Mutating an antibody Fv against a Rieske domain-containing protein

The target is a Rieske domain-containing protein, or one domain of it: MKKITDVKDLKRGASINFEHEGKSYILVKTNNGRIVAYNSVCPHEGGEIVWDGALNKLLCECHLSIFNVDDGSVYKFSSVFDKMDNLTGLKLKIDDNQDIFLI

The starting Fv (numbered sequentially along each chain, with H: for heavy, L: for light and no prefix for the target): VH: EVQLQESGPGLAKPSQTLSLTCSVTGSSVSTNRANWIRKFPGNKLEYMGYISRRGNIYYNPSLKSQISITRDTSKNHYYLQLNSVTTEDTATYYCARRVDNQAFGYVWGTGTTVTVSS VL: DIVLTQSPASLPVSLGQRATISCRASKSIDGYGIKSLHWYQQKPGQPPKPLIYLASKLVSGVPARFSGSGSGTDFTLNIHPVEEEDAATYYCQHQGESLYTFGGGTKLEIK

This is the structural model for those sequences.
């Protein structure tokens, strides 16, 4: 298990980027207090996935494909593509010390 | 709080290479995309390009033959180089970074003015 | 590529009146309710500061007398009532596929 951060260091509506085994990920504490993580590389062209707290969405910076934060499902994808895969959610564990781990 | 400060030569001659630095405090250059924008006399803005968090680079096609964007993570700087400048490159040059937790909001540096004149 | 056309280029307004600034996009940027059109204010000697993002969302700390609206290709920044400190140049901006585009700017002047 990889420790990502403490729950106290991740405020509501905030995100952090982390690396594990050469891959890039984004951890988000949603406005509802849910903690989720996804691969931060966009499925179609390897663009950067970023968090927008006011929209409550994840977005690809390159082509503005947009994903639902709660399950990674496509909300909107760029008109230059016929189809877009969902973001794949990662399994997390919060231990008794309020540390967040990637499983 | 993230702060950005551009610096440059102030004055350049036609055909020279313009070299600009964006110094960053309060965050690492490797945590977010950084953008270069310039403002011409007459207040028109031109987007020049970016360097991503992972080091990928985009150049505005109109500048592609002249421009180079780099960074130095140990100095926490972004760099802009513009080759073979003309008087048309007289502008105030800005770097800008995304505001945390927003896809579209940016913090801009204070800008550095470069005049290209014989 | 998207071209943004602002009007008017110069806008003299009396204190307390309404200022209305238009930004027209060459193509629709209103994809599924996400309106990637943003407004910036720039005063002389200062960097541009964000006012409105996503057409209508106020940036934190921006006074409620600023508002944004629009959809499709037509977007508007409104300032009401205009105060002395609002004298500035206003830019609309679109961020899409790797390319950022700016409107030509509108210089608001207090009569």
């Amino acid at each position: 298990m990889k420790k990502i951060t403490d729950v106290k260091d991740l405020k509501r509506g905030a995100s952090i980027n982390f690396e594990h085994e050469g891959k890039s990920y984004i951890l988000v504490k949603t406005n509802n207090g849910r903690i989720v993580a996804y691969n931060s590389v966009c499925p179609h062209e390897g663009g950067e996935i970023v968090w927008d707290g006011a929209l409550n969405k994840l977005l690809c910076e390159c082509h503005l494909s947009i994903f639902n934060v709660d399950d990674g499902s496509v909300y909107k994808f760029s008109s230059v593509f016929d189809k877009m895969d969902n973001l794949t959610g990662l399994k997390l564990k919060i231990d008794d010390n309020q540390d967040i781990f990637l499983i | 709080e993230v702060q950005l400060q551009e610096s440059g030569p102030g004055l350049a001659k036609p055909s020279q290479t313009l070299s600009l630095t964006c110094s960053v405090t309060g965050s690492s250059v490797s945590t977010n995309r950084a953008n270069w924008i310039r403002k011409f006399p007459g207040n028109k803005l031109e987007y020049m390009g970016y360097i991503s968090r992972r080091g990928n680079i985009y150049y505005n096609p109109s500048l592609k033959s002249q421009i180079s964007i780099t960074r130095d993570t140990s100095k926490n700087h972004y760099y802009l180089q513009l080759n073979s400048v003309t008087t048309e490159d007289t502008a105030t040059y800005y770097c800008a970074r995304r505001v945390d937790n927003q896809a579209f909001g940016y913090v801009w540096g204070t800008g550095t003015t470069v005049t290209v004149s014989s | 590529d998207i071209v943004l056309t602002q009007s008017p280029a110069s806008l003299p307004v009396s204190l307390g009146q309404r200022a209305t600034i238009s930004c027209r996009a060459s193509k629709s940027i209103d994809g599924y309710g996400i309106k990637s059109l943003h407004w910036y204010q720039q005063k002389p000697g200062q960097p541009p500061k964000p006012l409105i993002y996503l057409a209508s969302k106020l940036v934190s700390g921006v006074p409620a007398r600023f508002s944004g609206s629009g959809s499709g290709t037509d977007f508007t920044l409104n300032i009401h009532p205009v105060e002395e400190e609002d004298a500035a140049t206003y830019y609309c901006q679109h961020q899409g596929e790797s390319l950022y585009t700016f409107g030509g700017g509108t210089k608001l002047e207090i009569k």

Every structure and binding change here comes from computation, and none has been measured.

1. Would you expect L:S36→G with L:S98→R to loosen the binder's hold? No, they are predicted to tighten it. The long arginine rests against C62, which serine only grazed, while L:36 stays marginal at L64. Elsewhere, L:G31 gains backbone hydrogen bonding to S79, and L:E97 eases off H63. Arginine's reach may help, though neither mutation is tested alone. This variant becomes the incumbent, the base for further mutations.

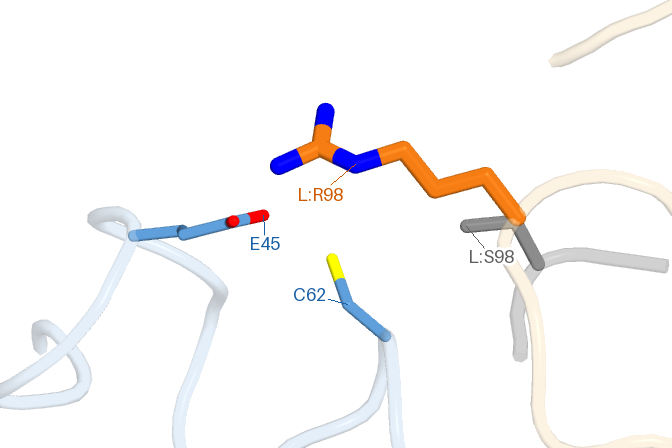
L:S98→R beside E45 and C62, with the old side chain gray, the new one orange and target residues blue. Throughout, dashed lines are the polar contacts of just the one model drawn; the text follows the consensus of the predictions, so the two can differ.

2. Do H:T31→N, H:F104→P, L:G31→L and L:L54→I cost us anything? Yes, much predicted binding is lost, and the incumbent stays. The H:F104 ring covered L55, L59 and L64, whereas proline makes no lasting contact, and L:I54 only skims L55. Uncovering these leucines probably outweighs a new backbone hydrogen bond from H:N31 to N17. L:31 keeps its bonding to S79.

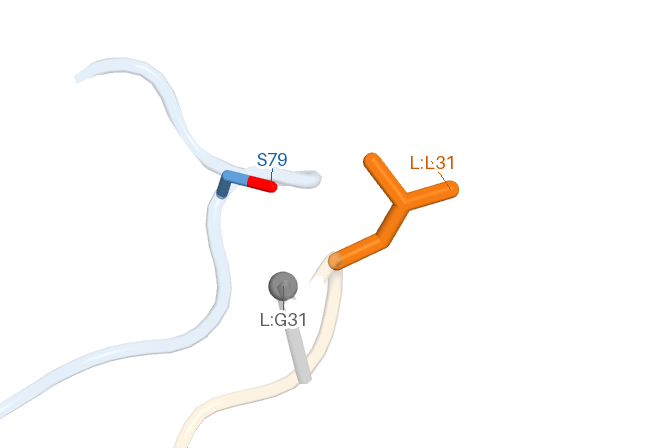
L:G31→L beside target S79.

3. What do you predict for complex formation with H:F104→W, L:L54→M, L:G96→D and L:Y100→F? It is predicted to be strongly disfavoured, so none is kept. Tryptophan and methionine preserve their leucine contacts, and L:100 remains unengaged. However, L:D96 no longer brushes H63 or L64, and L:G31 loses its bonding to S79. The contacts single out no clear cause.

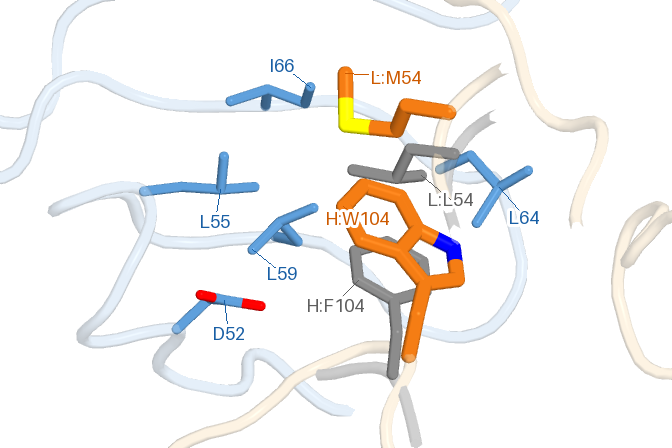
H:F104→W and L:L54→M near target L55, L59 and L64.

4. Is the variant with H:A103→Y, L:Y32→G, L:K57→V and L:E97→N going to bind worse? No, it is predicted to bind better, and it becomes the incumbent. Alanine engaged only D52. Tyrosine keeps that contact, spreads across V50, L59, E61 and L64, and hydrogen-bonds to the E61 backbone. L:V57 settles against L55 and L:N97 against H63, while L:32 stays peripheral. Fuller coverage of nonpolar surface plausibly explains the joint gain.

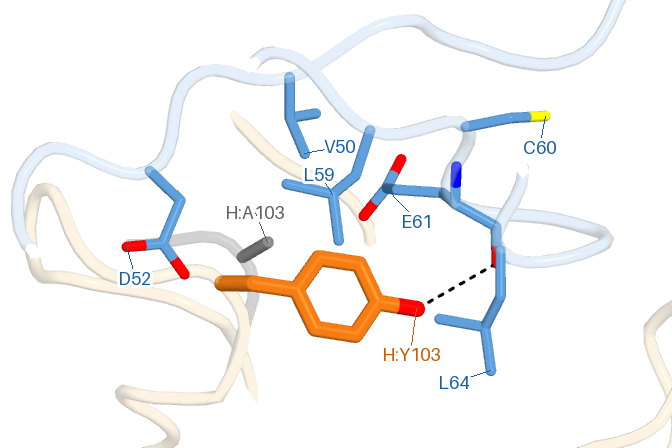
H:A103→Y among target V50, D52, L59, E61 and L64.

5. Would you expect H:R54→D, L:G36→D, L:N97→S and L:R98→I to loosen the hold? Yes, the modelled hold loosens, and we keep the incumbent. There, H:R54 forms a salt bridge with E48 and L:R98 with E45. Both vanish, and H:D54, though bonded to S24, sits near the like-charged E19. L:S97 slips from H63, and L:D36 presses a charge against L64. These acidic surroundings seem to prefer positive partners.

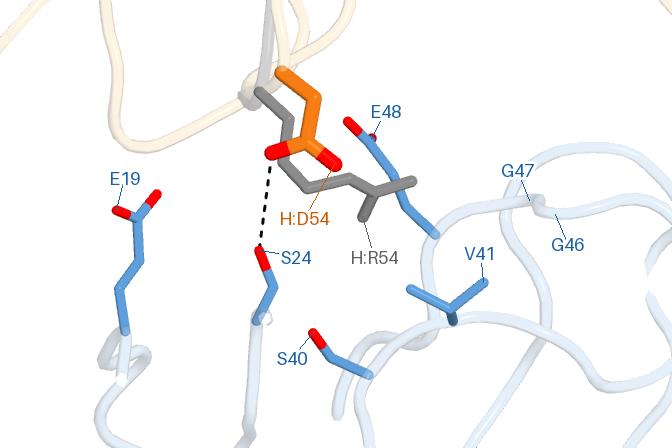
H:R54→D near target E19, S24, G46 and E48.

6. Do H:T31→S, H:I57→T, H:R98→P and L:A55→L cost any binding? No, predicted binding roughly holds, but without a gain the incumbent stays. Of these positions only H:R98 was firmly engaged, and proline removes its salt bridge to E61. That bridge may be dispensable because H:R33 also pairs with E61, or new H:N101 contacts with A14 and S15 may compensate.

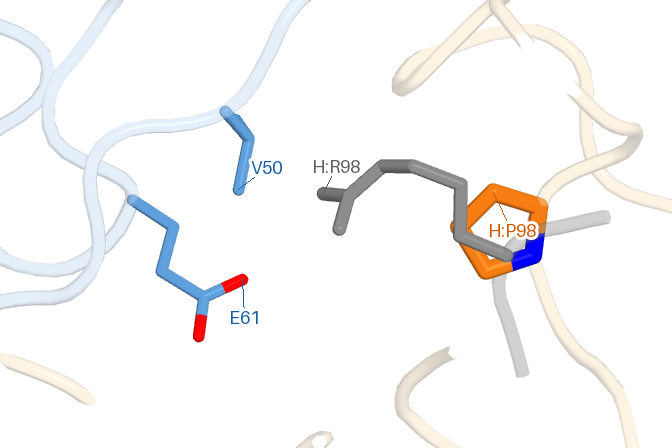
H:R98→P near target V50 and E61.

7. How will H:G105→L with L:G96→L affect complex formation? It is predicted to be about unaffected, and neither is adopted. H:L105 finds no steady partner, and L:L96 merely brushes V80. Extra hydrophobic bulk presumably earns little unless it buries target surface.

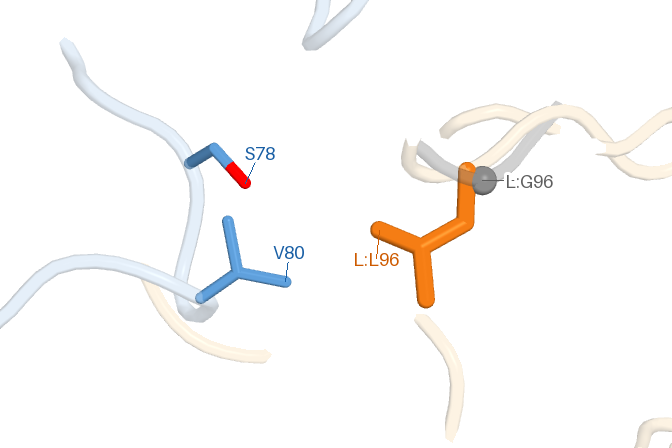
L:G96→L near target S78 and V80.

8. Will the variant with H:T31→S, H:R98→P, H:D100→E and L:I34→L bind worse? No, about equally in the model, so the incumbent stands. L:L34 keeps L64 and F77 and trades K76 for I66 and S78, a conservative exchange on a largely nonpolar patch. H:S31 and H:E100 make no steady contact, and losing the H:R98 salt bridge is again tolerated.

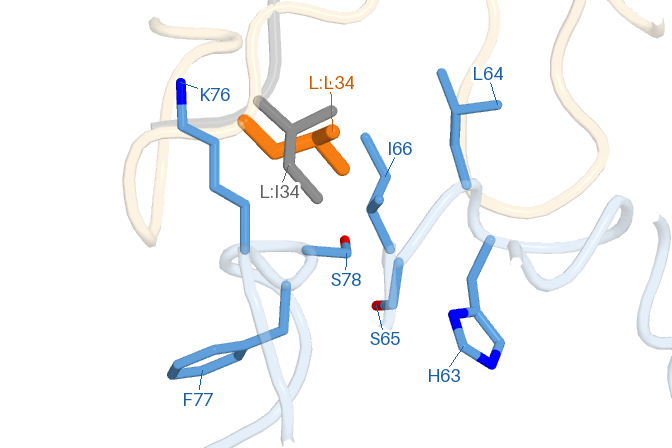
L:I34→L among target L64, I66, K76, F77 and S78.

9. Would you expect H:R53→E with L:I34→M to loosen the hold? Yes, it is predicted to loosen, and both are dropped. H:R53 lay against N17 and paired with E48, whereas glutamate brings negative charge close to E48 and E61. Methionine retains isoleucine's partners and adds I66, so repulsion is the likelier cause, although L:G33 also loses its backbone hydrogen bond to K76.

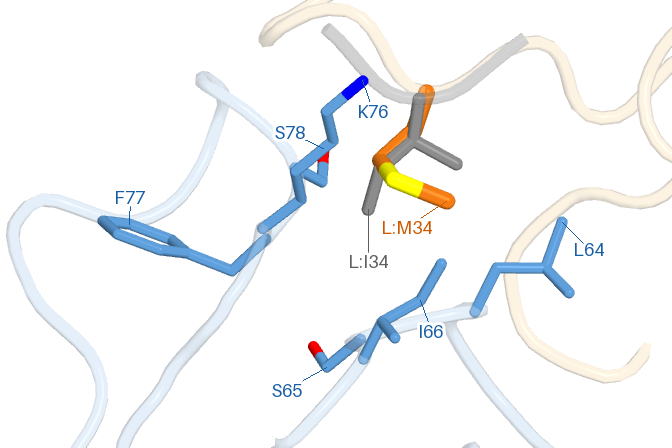
L:I34→M among target L64, I66, K76 and F77.

10. Do H:Y103→F and L:I34→F cost us anything? Yes, predicted binding falls, and the incumbent stays. H:F103 covers the same residues but no longer hydrogen-bonds to D52 or E61. The bulkier L:F34 shifts from K76 and F77 to H63 and S78, and the L:G33 bond to K76 goes. Trials 6 and 8 tolerate losing the E61 bond, so the missing hydroxyl may not be the whole explanation.

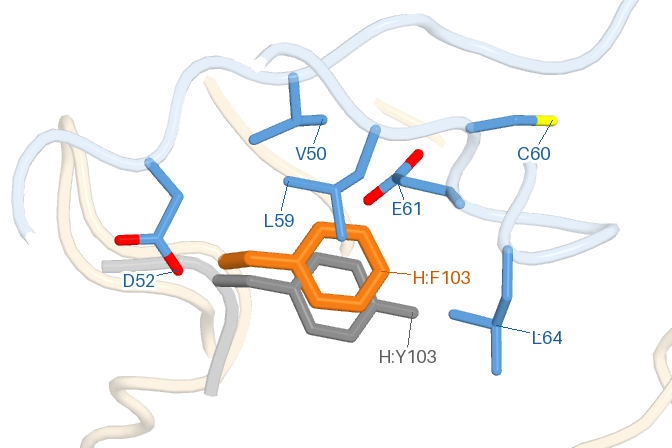
H:Y103→F among target V50, D52, L59, E61 and L64.

11. What happens to complex formation with H:R33→K and H:Y50→P? It is predicted to change little, so neither is kept. Lysine gives up the salt bridge to E61, and proline loses only a faint touch on C62. H:R98 still pairs with E61, suggesting, as in trial 6, that either arginine can cover for the other.

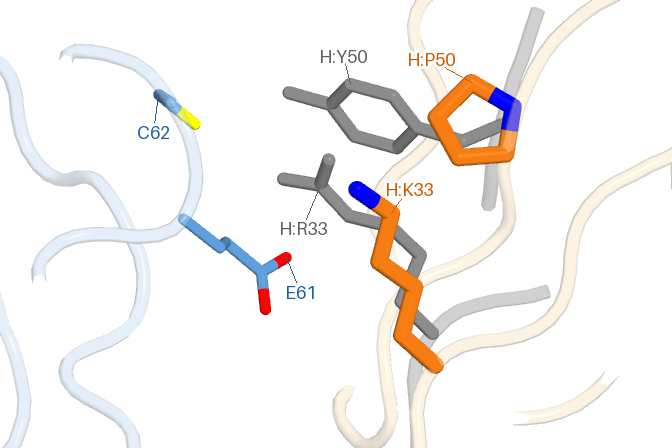
H:R33→K and H:Y50→P near target E61 and C62.

12. Is the variant with H:R54→A, H:Y103→R, L:I34→L and L:N97→H going to bind worse? Yes, far worse by prediction, and it is set aside. Alanine cannot reach G46 or E48, and H:R103 abandons the tyrosine's whole patch, just grazing W51. These losses probably overwhelm a new hydrogen bond from L:H97 to E45. L:L34, tolerated in trial 8, is a less likely cause.

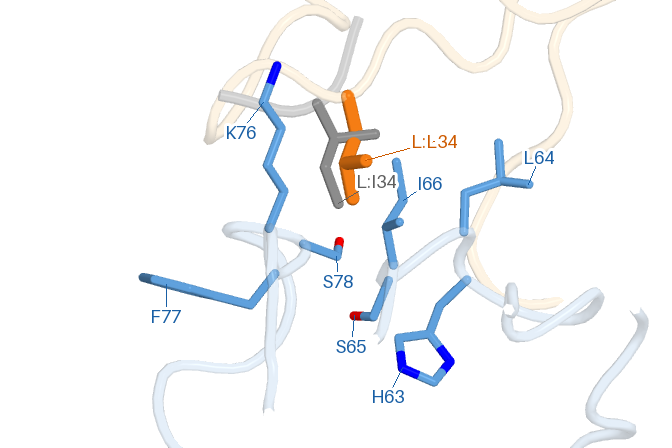
L:I34→L beside target L64, I66, K76, F77 and S78.

13. Would you expect H:R53→G, H:R54→T, H:Y103→V and L:N97→G to loosen the hold? Yes, the computed hold loosens, and the incumbent remains. The salt bridges to E48 disappear, and valine reaches V50, D52 and L59 but not E61 or L64. The glycines make backbone hydrogen bonds to E48 and C62, apparently too little to replace the larger side chains.

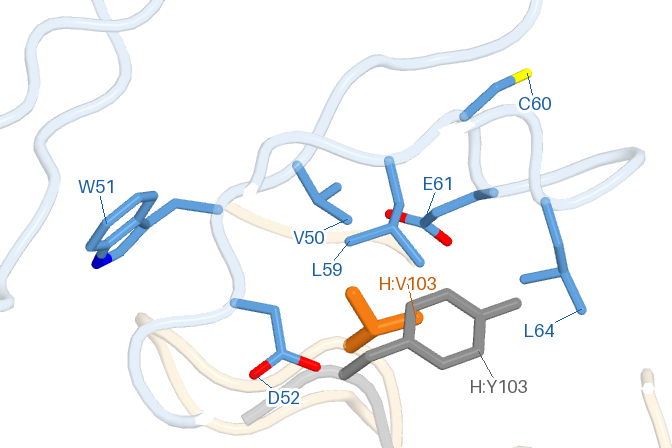
H:Y103→V near target V50, D52, L59, E61 and L64.

14. Do L:G33→S and L:L54→K cost any binding? Yes, the predicted loss is large, and both are discarded. The model cannot place this variant reliably, so its contacts are unknown. In the incumbent, L:G33 bonds to K76 through its backbone and L:L54 leans on L64. Serine might strain the loop, or lysine might bring charge onto a greasy surface.

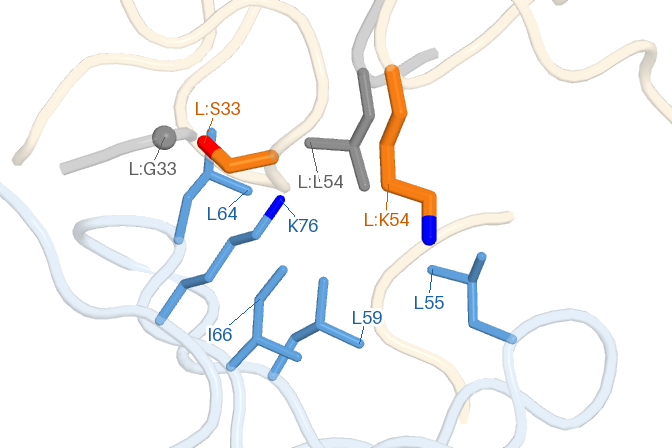
L:L54→K and L:G33→S, laid onto the incumbent's pose, near target L55, L64 and K76.

15. What do you predict for complex formation with H:R33→H, H:R54→Q, H:N101→V and L:Q95→I? It is predicted to be strongly disfavoured, so the incumbent stays. Replacing the arginines removes salt bridges to E61 and E48. H:V101 keeps its backbone bond to G53 but loses G13, and L:I95 loses the bond to the E61 backbone. Nonpolar side chains cannot replace amide hydrogen bonds, and these losses probably add up.

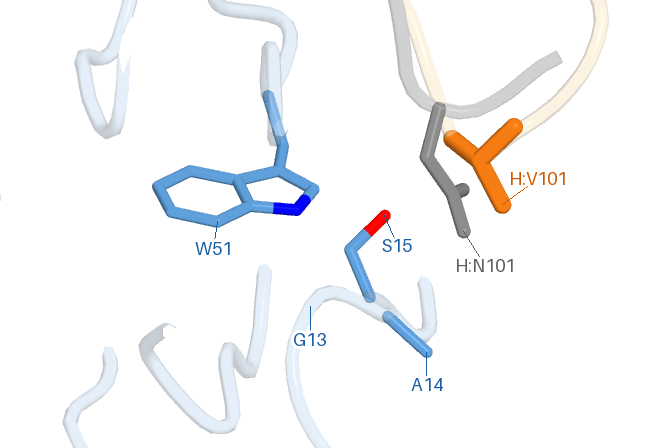
H:N101→V near target G13, A14, S15 and W51.

16. Will the variant with H:R98→P, L:G31→S, L:G96→L and L:N97→D bind worse? Yes, it is expected to, and it is not kept. L:S31 meets S79 and L:D97 hydrogen-bonds to C62 and H63, but L:G33 releases K76. H:P98 again forfeits a bridge to E61, though it and L:L96 are tolerated in earlier trials. The contacts leave the cause unclear, but an acid near E45 is one possibility.

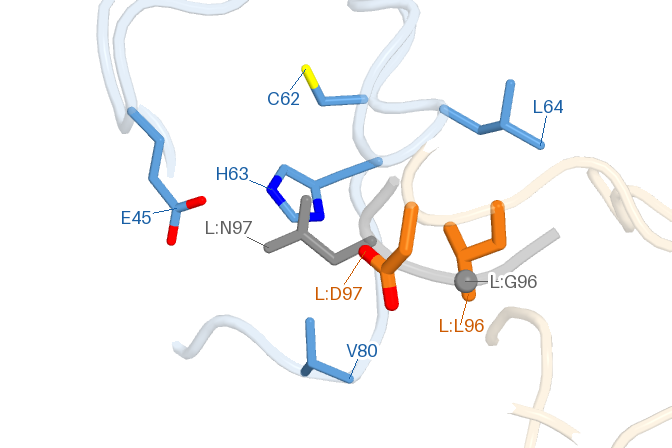
L:N97→D and L:G96→L near target E45, C62 and H63.

17. Would you expect H:R98→I with L:V57→L to loosen the hold? Yes, it loosens in the model, and the incumbent stands. Isoleucine cannot form the E61 salt bridge, and leucine only skims L55, where valine sat snugly. Because H:P98 can lose that bridge without a net penalty, suspicion falls on the fit at L:57 or on something particular to isoleucine.

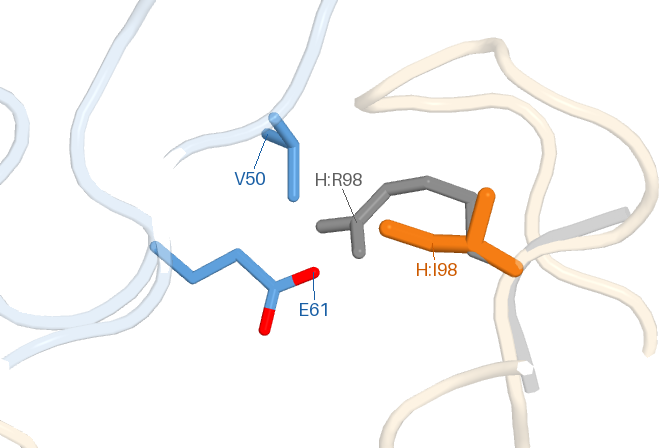
H:R98→I near target V50 and E61.

The best design comes from trial 4 and is predicted to bind far better than the start. It carries L:S36→G, L:S98→R, H:A103→Y, L:Y32→G, L:K57→V and L:E97→N.

Its sequence is: VH: EVQLQESGPGLAKPSQTLSLTCSVTGSSVSTNRANWIRKFPGNKLEYMGYISRRGNIYYNPSLKSQISITRDTSKNHYYLQLNSVTTEDTATYYCARRVDNQYFGYVWGTGTTVTVSS VL: DIVLTQSPASLPVSLGQRATISCRASKSIDGGGIKGLHWYQQKPGQPPKPLIYLASVLVSGVPARFSGSGSGTDFTLNIHPVEEEDAATYYCQHQGNRLYTFGGGTKLEIK

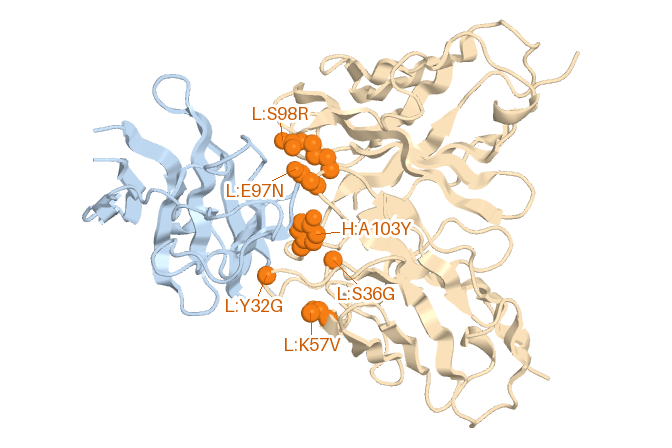
The final complex, with the target pale blue, the binder pale orange and side chains that differ from the start as orange spheres.

What does this target want? Every trial combines mutations, so preferences at single positions are inferences. The predictions favour covering the nonpolar surface of V50, L55, L59 and L64, with tyrosine at H:103 and aliphatic side chains at L:34, L:54 and L:57, while retaining H:F104. For the surrounding glutamates they favour arginine: H:53 and H:54 for E48, L:98 for E45, and at least one of H:33 and H:98 for E61. Neutral amides appear to suit H:101, L:95 and L:97, and glycine L:33. The predictions argue against placing acids near those glutamates, putting charges on the leucine patch, or shortening the side chains that reach E48.